The target is a DUF7793 domain-containing protein from Arthrobacter.

Target sequence: MNGTDADSRFSLTRENGYVRVEWNEDISVTEQDALDLLDRLDQECPGVCKPMLANLNSMVTVHAPALAIFASRLNVAALAIVGPTAVDRTIATFFSEVHEPAYPTRYFTEPAAALDWLLTPGHGAPGTEG

Starting minibinder sequence: NIFEEAVAEFEALHAEVRAAGGDPRKLRIIRKIFYRLVSDLRNSGEYSPEEKARILKEFLMEALSVLRYLLMLAEERARAAQ

This is the structural model for those sequences.
Amino acid sequence: MNGTDADSRFSLTRENGYVRVEWNEDISVTEQDALDLLDRLDQECPGVCKPMLANLNSMVTVHAPALAIFASRLNVAALAIVGPTAVDRTIATFFSEVHEPAYPTRYFTEPAAALDWLLTPGHGAPGTEG
Amino acid sequence: NIFEEAVAEFEALHAEVRAAGGDPRKLRIIRKIFYRLVSDLRNSGEYSPEEKARILKEFLMEALSVLRYLLMLAEERARAAQ
Repeated sequence: MNGTDADSRFSLTRENGYVRVEWNEDISVTEQDALDLLDRLDQECPGVCKPMLANLNSMVTVHAPALAIFASRLNVAALAIVGPTAVDRTIATFFSEVHEPAYPTRYFTEPAAALDWLLTPGHGAPGTEG
Repeated sequence: NIFEEAVAEFEALHAEVRAAGGDPRKLRIIRKIFYRLVSDLRNSGEYSPEEKARILKEFLMEALSVLRYLLMLAEERARAAQ
């Protein structure tokens, strides 16, 4: 039921204590993709603000309207951004420093370090400044 | 040359946002990030010319989109302050 369709550009998985988003490899995330993620998150985790791990998977880019939507409307306690490439790091840095999301945000090259940070107590507290 | 064209386009809009009173901290950060990417691509032997062009073009588009947003904010602030 909660699996959307054959054309999903990302997967969203509820884990124990956090939500995991996996973007398809080598995509550019659009405004519509951001809106779709928000809709999926609201369906899967209604009214609950959980930590999120987002794996960019060698992302090509994220459109500016999508970043703005994530920064202002994504209802998460914290965001760990994971991606192996310099471009992934550039996207994450641009997001955190320029769009300044209201929740704690940090970039990692490896998922294990991201989870350690994401699940450390205190990261669910308001992080109003990056 | 693609790098020179991208830098020129970035700097033109960046200067416009600065003249409109855009947030100087965000303007400095965006320029730092943009030039770091340009330098990384120019110095890299690991990307094909086609990959460099694609990465540069897509990031330039996003940087310009953010600069346009900052321009809109600066113009709205100036109007609200009057």

All structures and binding effects described here are predicted by computation, and none has been measured in a laboratory.

## Variant 1

With K26→H + I30→V + R54→V in the binder, computed binding goes down sharply from the starting design, which remains the baseline. There, K26 on binder helix 2 forms a salt bridge with target E100, I30 rests against target F94 and V98, and R54 on helix 3 grazes target V60. The variant cannot be placed reliably, so its contacts are unknown, but a mostly uncharged histidine would probably give up the salt bridge.

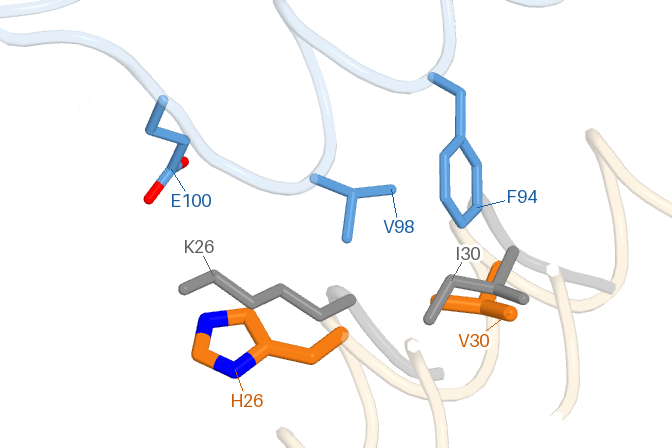
K26→H + I30→V laid onto the baseline pose, with old side chains in gray, new ones in orange, and target F94, V98 and E100 in blue. Each close-up shows one of several predicted models, with close polar atoms joined by dashes; the text counts only contacts that most of the models share.

## Variant 2

R36→Q + I55→V + V66→M brings computed binding down, and the baseline stands. Binder R36 lies near the like charge of target R89, while I55 meets target V87 and V66 meets target F94. No dependable arrangement emerges for the variant. Any relief from charge repulsion may be outweighed by reshaping the hydrophobic contacts.

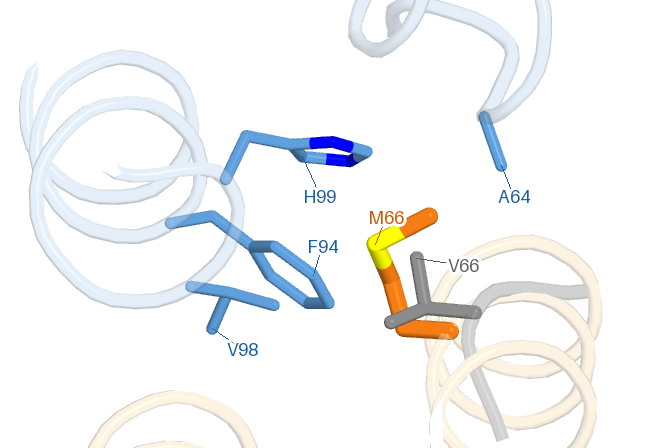
Binder V66→M beside target A64, F94, V98 and H99.

## Variant 3

For R36→A + E58→G + E62→R, computed binding falls a long way. In the baseline, binder E58 hydrogen-bonds to target S28 and touches target T61, while E62 lies against target T61 and H63 and bonds to the backbone of target A64. The new geometry is uncertain. Glycine could loosen helix 3, and arginine cannot accept a hydrogen bond as glutamate does.

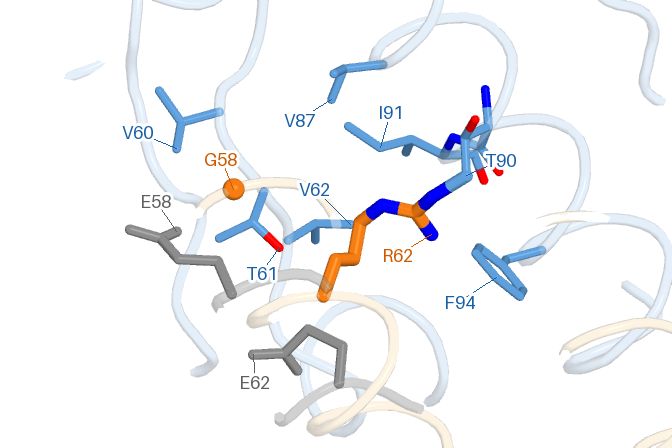
Binder E58→G + E62→R with target V60, T61, V62, V87 and F94.

## Variant 4

The changes R25→Q + L37→I + E58→D send computed binding steeply down. Binder R25 ordinarily pairs with target E100, and L37 only brushes target T90. With no trustworthy model of the new complex, the explanation is an inference: glutamine removes a salt bridge, and the shorter aspartate may fall short of target S28 and T61.

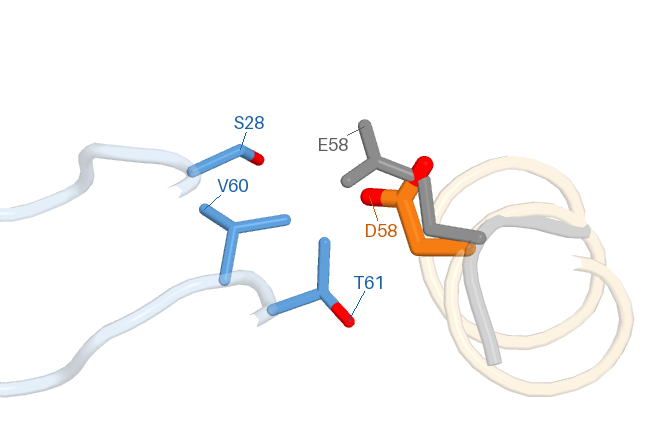
Binder E58→D laid onto the baseline pose, near target S28, V60 and T61.

## Variant 5

With I33→T + L37→S + E62→Q, computed binding goes up sharply, and all three changes enter the baseline. Binder T33 touches target T93 and F94, as isoleucine does. S37 turns a marginal contact with target T90 into a hydrogen bond. Q62 stays against target T61, trades target H63 for I91 and F94, and moves its backbone hydrogen bond from target A64 to V62. Nearby, binder E58 gains target V87, and F59 gains target A86 and V87.

A small hydroxyl plausibly suits the threonine opposite it, and a neutral amide should be easier than a carboxylate to bury beside hydrophobic residues. The changes arrive together, so none can take the credit alone.

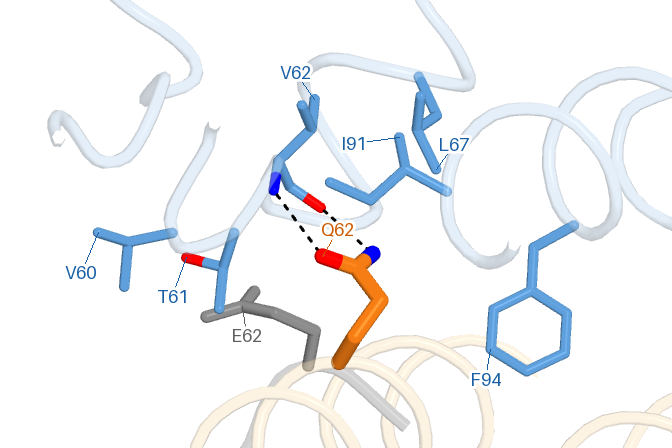
Binder E62→Q among target T61, V62, I91 and F94, with the old binder laid onto the new pose.

## Variant 6

S37→F + E58→K takes computed binding far below the new baseline. Binder F37 reaches target A86 and V87 but has no hydroxyl to bond with target T90. K58 keeps glutamate's contact with target V60 and loses target V87. Binder F59 also lets go of target A86 and V87, and T33 of target T93. The added ring may be displacing F59 from its patch.

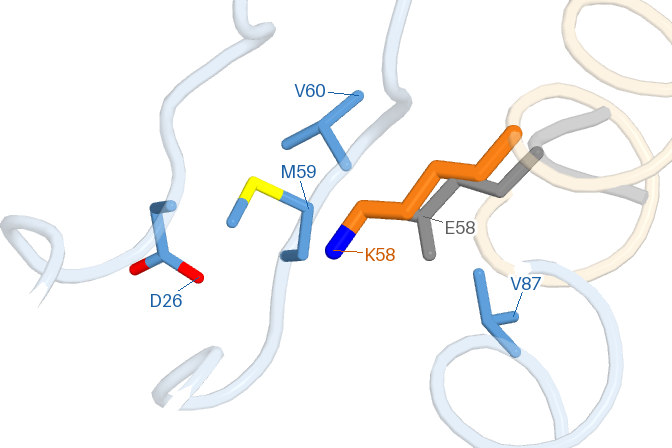
Binder E58→K near target D26, M59, V60 and V87.

## Variant 7

Under I29→Q + F59→Y + A63→W, computed binding drops heavily. The baseline sets binder I29 against target E97, F59 against target A86, V87 and T90, and A63 against target F94. The variant finds no well-defined placement. Crowding is a reasonable guess, since tryptophan needs much more room than alanine and tyrosine adds a hydroxyl at a largely nonpolar patch.

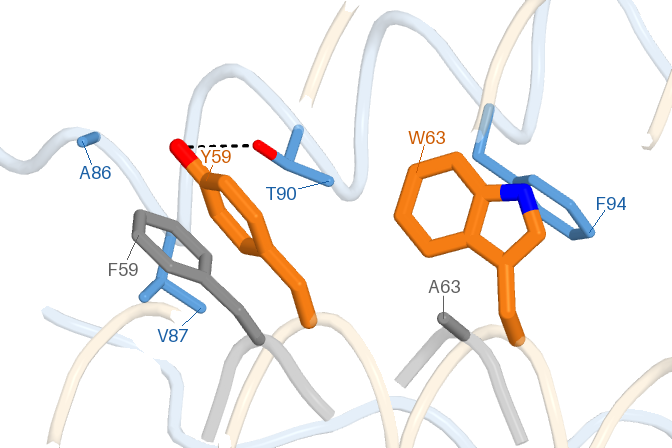
Binder F59→Y + A63→W facing target A86, V87, T90 and F94.

## Variant 8

The pair K26→E + Q62→R drives computed binding far down. Baseline K26 touches target V98, bonds to its backbone and forms a salt bridge with target E100, which glutamate would be expected to repel. Arginine at binder position 62 would bring a charge beside target I91 and F94. Both explanations are tentative, because the new complex is poorly defined.

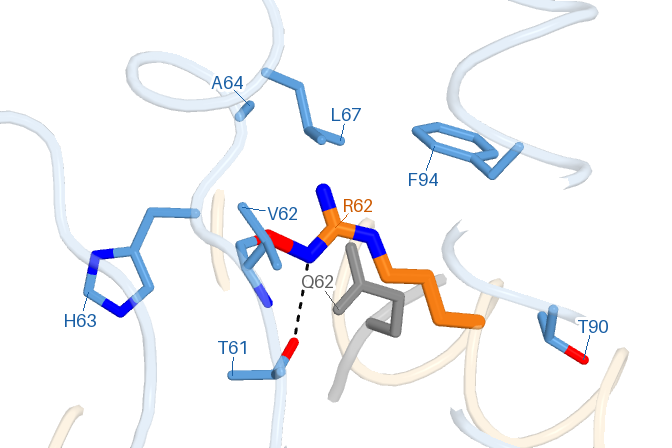
Binder Q62→R with target T61, V62, H63, A64 and F94.

## Variant 9

After F59→V + A63→I, computed binding is down by a wide margin. Binder V59 retains target V87 but cannot span target A86 and T90 as the ring does. I63 touches target F94, as alanine does, while binder T33 loses target T93 and E58 loses target V87. Removing bulk at one site and adding it a turn away may spoil how the helices sit.

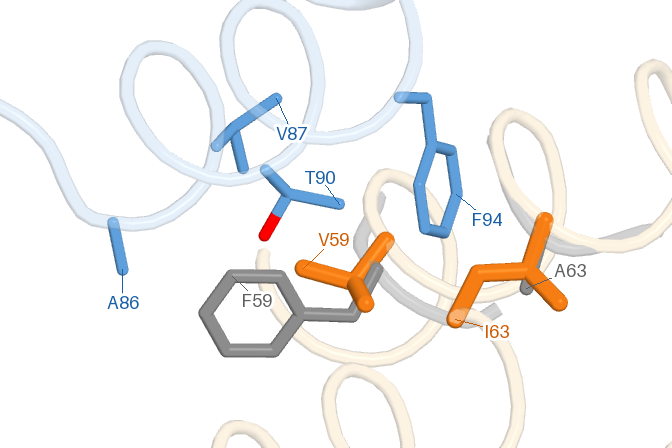
Binder F59→V + A63→I opposite target A86, V87, T90 and F94.

## Variant 10

Combining K26→E + F59→I + S65→N lowers computed binding greatly. The new contacts cannot be read with confidence. The charge reversal again faces target E100, isoleucine may cover less of target A86, V87 and T90 than phenylalanine, and asparagine could disturb the hydrogen bond from binder S65 to the backbone of target A64.

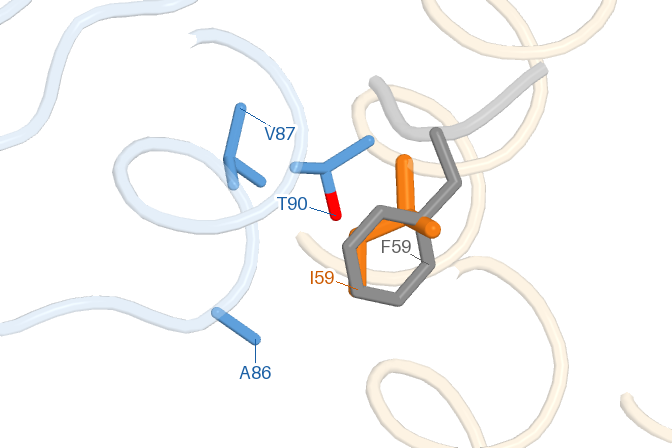
Binder F59→I beside target A86, V87 and T90.

## Variant 11

With F59→Y + Q62→W, computed binding goes down steeply. Both binder positions are closely engaged in the baseline, F59 with target A86, V87 and T90, and Q62 with target T61, I91 and F94. No convincing fit is found for the variant. The larger side chains may lack room, and tryptophan removes the amide that bonds to the backbone of target V62.

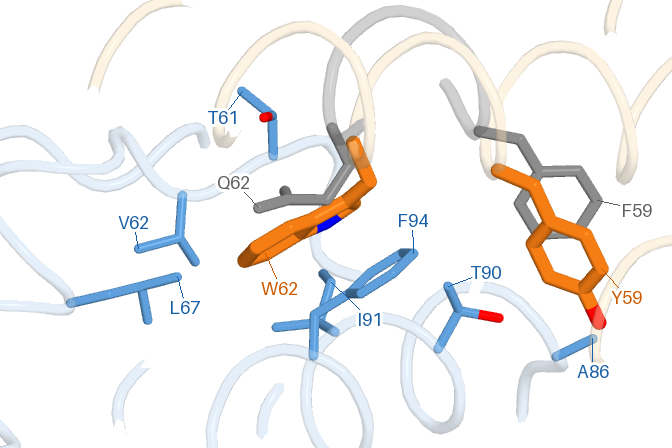
Binder F59→Y + Q62→W with target T61, V62, A86, T90, I91 and F94.

## Variant 12

I29→H + S65→N leaves computed binding much lower. Binder H29 replaces isoleucine's packing against target E97 with a bond to its backbone, and N65 bonds to target T61 and the backbone of target V62 instead of A64. Binder Q62 gains a bond to target T61, and V66 reaches target H99. Target V98, however, loses its hydrogen bond with binder K26 and its contact with binder I30. Those losses may outweigh the gains, though the contacts do not clearly explain so large a drop.

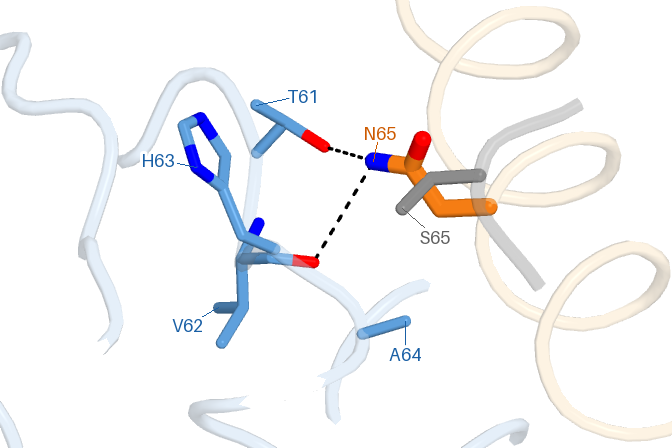
Binder S65→N along target T61, V62, H63 and A64.

## Variant 13

For E58→D + Q62→L, computed binding goes a long way down. Binder D58 only skims target V60, whereas glutamate lies against both target V60 and V87. L62 sits among target T90, I91 and F94 but cannot bond to the backbone of target V62. Binder M61 also loses target T61, and Y69 loses target A64 and A68. This suggests that hydrophobic contact alone does not hold helix 3 along the target loop.

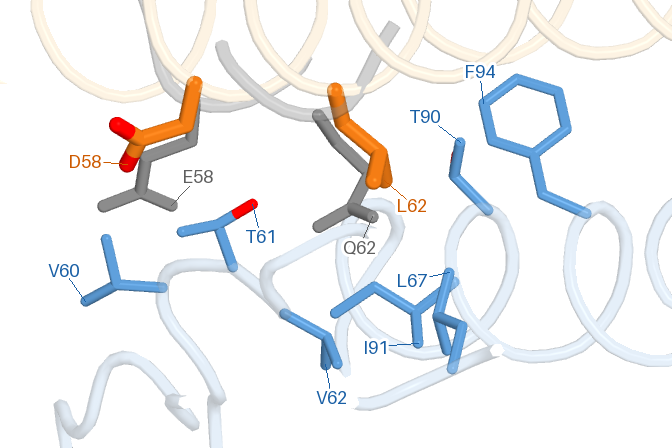
Binder E58→D + Q62→L near target V60, T61, V62, I91 and F94.

## Variant 14

A12→K + K26→E pushes computed binding down sharply, with no reliable placement of the binder. A12, on binder helix 1, makes no lasting target contact, so suspicion falls on replacing the salt bridge to target E100 with a like-charge pair. An indirect effect of K12 on the binder's fold cannot be excluded.

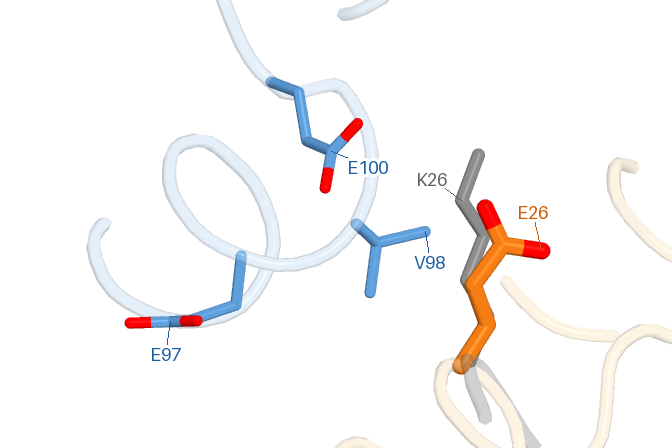
Binder K26→E beside target E97, V98 and E100.

## Variant 15

Given E58→W + S65→I + V66→W, computed binding falls far below the baseline. Binder E58 normally lies against target V60 and V87, and V66 against target F94 and V98. The variant's position is unresolved, but tryptophans could overfill both sites, and isoleucine cannot make serine's hydrogen bond to the backbone of target A64.

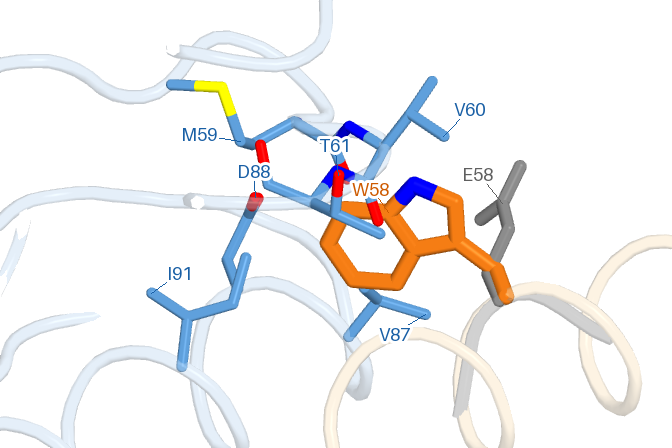
Binder E58→W laid onto the baseline pose, with target V60, T61, V87 and I91.

## Variant 16

With I30→A + T33→I, computed binding goes up, and both changes join the baseline. Binder A30 keeps only a light touch on target F94 and V98, while the restored I33 holds target T93 and F94 and adds target E97. Binder I29 now reaches target V98, Q62 bonds to target T61, and S65 bonds to the backbone of target V62. Binder R36 is no longer close to target R89, although Y69 loses target A64.

Less bulk at position 30 and more nonpolar surface at 33 may let the helices settle more comfortably, but the two effects are not separated.

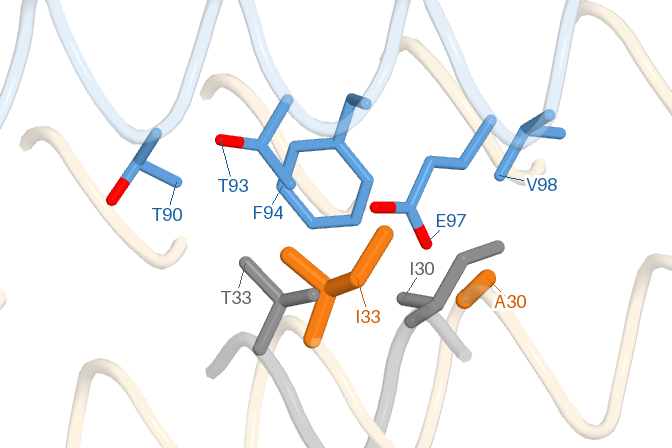
Binder I30→A + T33→I facing target T93, F94, E97 and V98.

## Variant 17

I33→N + V66→M + L70→V sends computed binding far down, and the baseline is kept. In it, binder I33 meets target T93, F94 and E97, V66 meets target F94, V98 and H99, and L70 meets target V98. The new contacts are too uncertain to describe. A polar amide, a longer methionine and a shorter valine could each fit this largely hydrophobic patch less well.

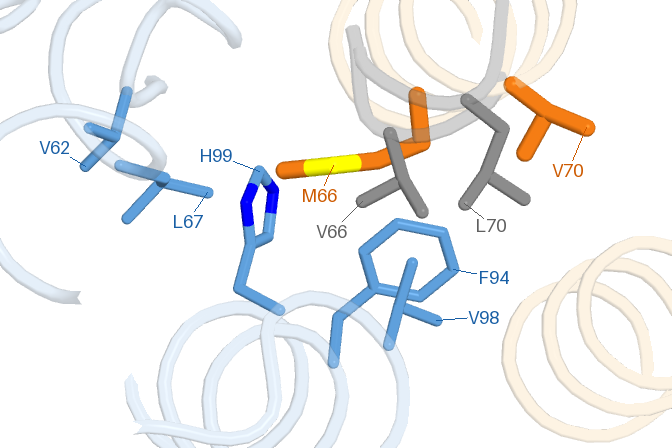
Binder V66→M + L70→V near target F94, V98 and H99.

## Final design

Variant 16 is the best of the series, with a confidently modelled interface and computed binding far above the start. Because position 33 returns to isoleucine, its net changes are I30→A + L37→S + E62→Q.

Final sequence: NIFEEAVAEFEALHAEVRAAGGDPRKLRIARKIFYRSVSDLRNSGEYSPEEKARILKEFLMQALSVLRYLLMLAEERARAAQ

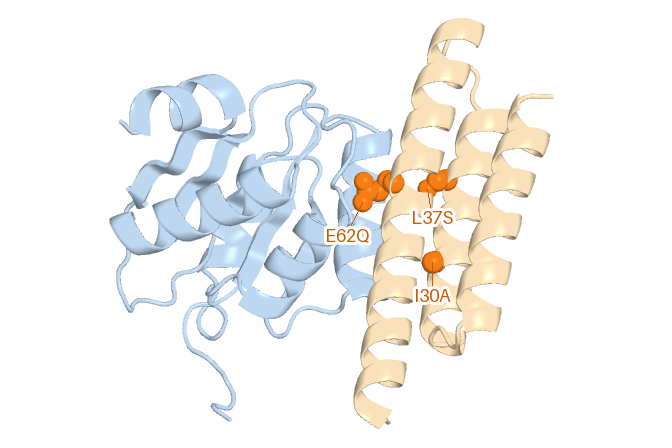
The whole final complex, with the target in pale blue, the binder in pale orange, and the side chains that differ from the start as orange spheres.

## What the predictions favor

Every variant combines changes, so preferences at single positions are inferences. The predictions favor a closely fitted hydrophobic face on binder helices 2 and 3. I29, I33, A63, V66 and L70 cover the region around target F94 and V98, while the F59 ring spans target A86, V87 and T90. At the edges, binder M61 meets target T61, Y69 meets target A68 and H99, and M72 meets target A64.

Neutral polar side chains are favored where the target offers hydrogen bonds: binder S37 for target T90, and Q62 and S65 for the stretch from target T61 to A64. Positive charge at binder positions 25 and 26 suits target E100, with R25 making the salt bridge in the final model. Glutamate at binder position 58 has the reach for target V60 and V87, and alanine suffices at 30 alongside I33.

The predictions argue against an acid at binder position 26, large rings at 37, 58, 62, 63 or 66, a charged or purely hydrophobic residue at 62, and all the replacements tried for E58, F59 and S65.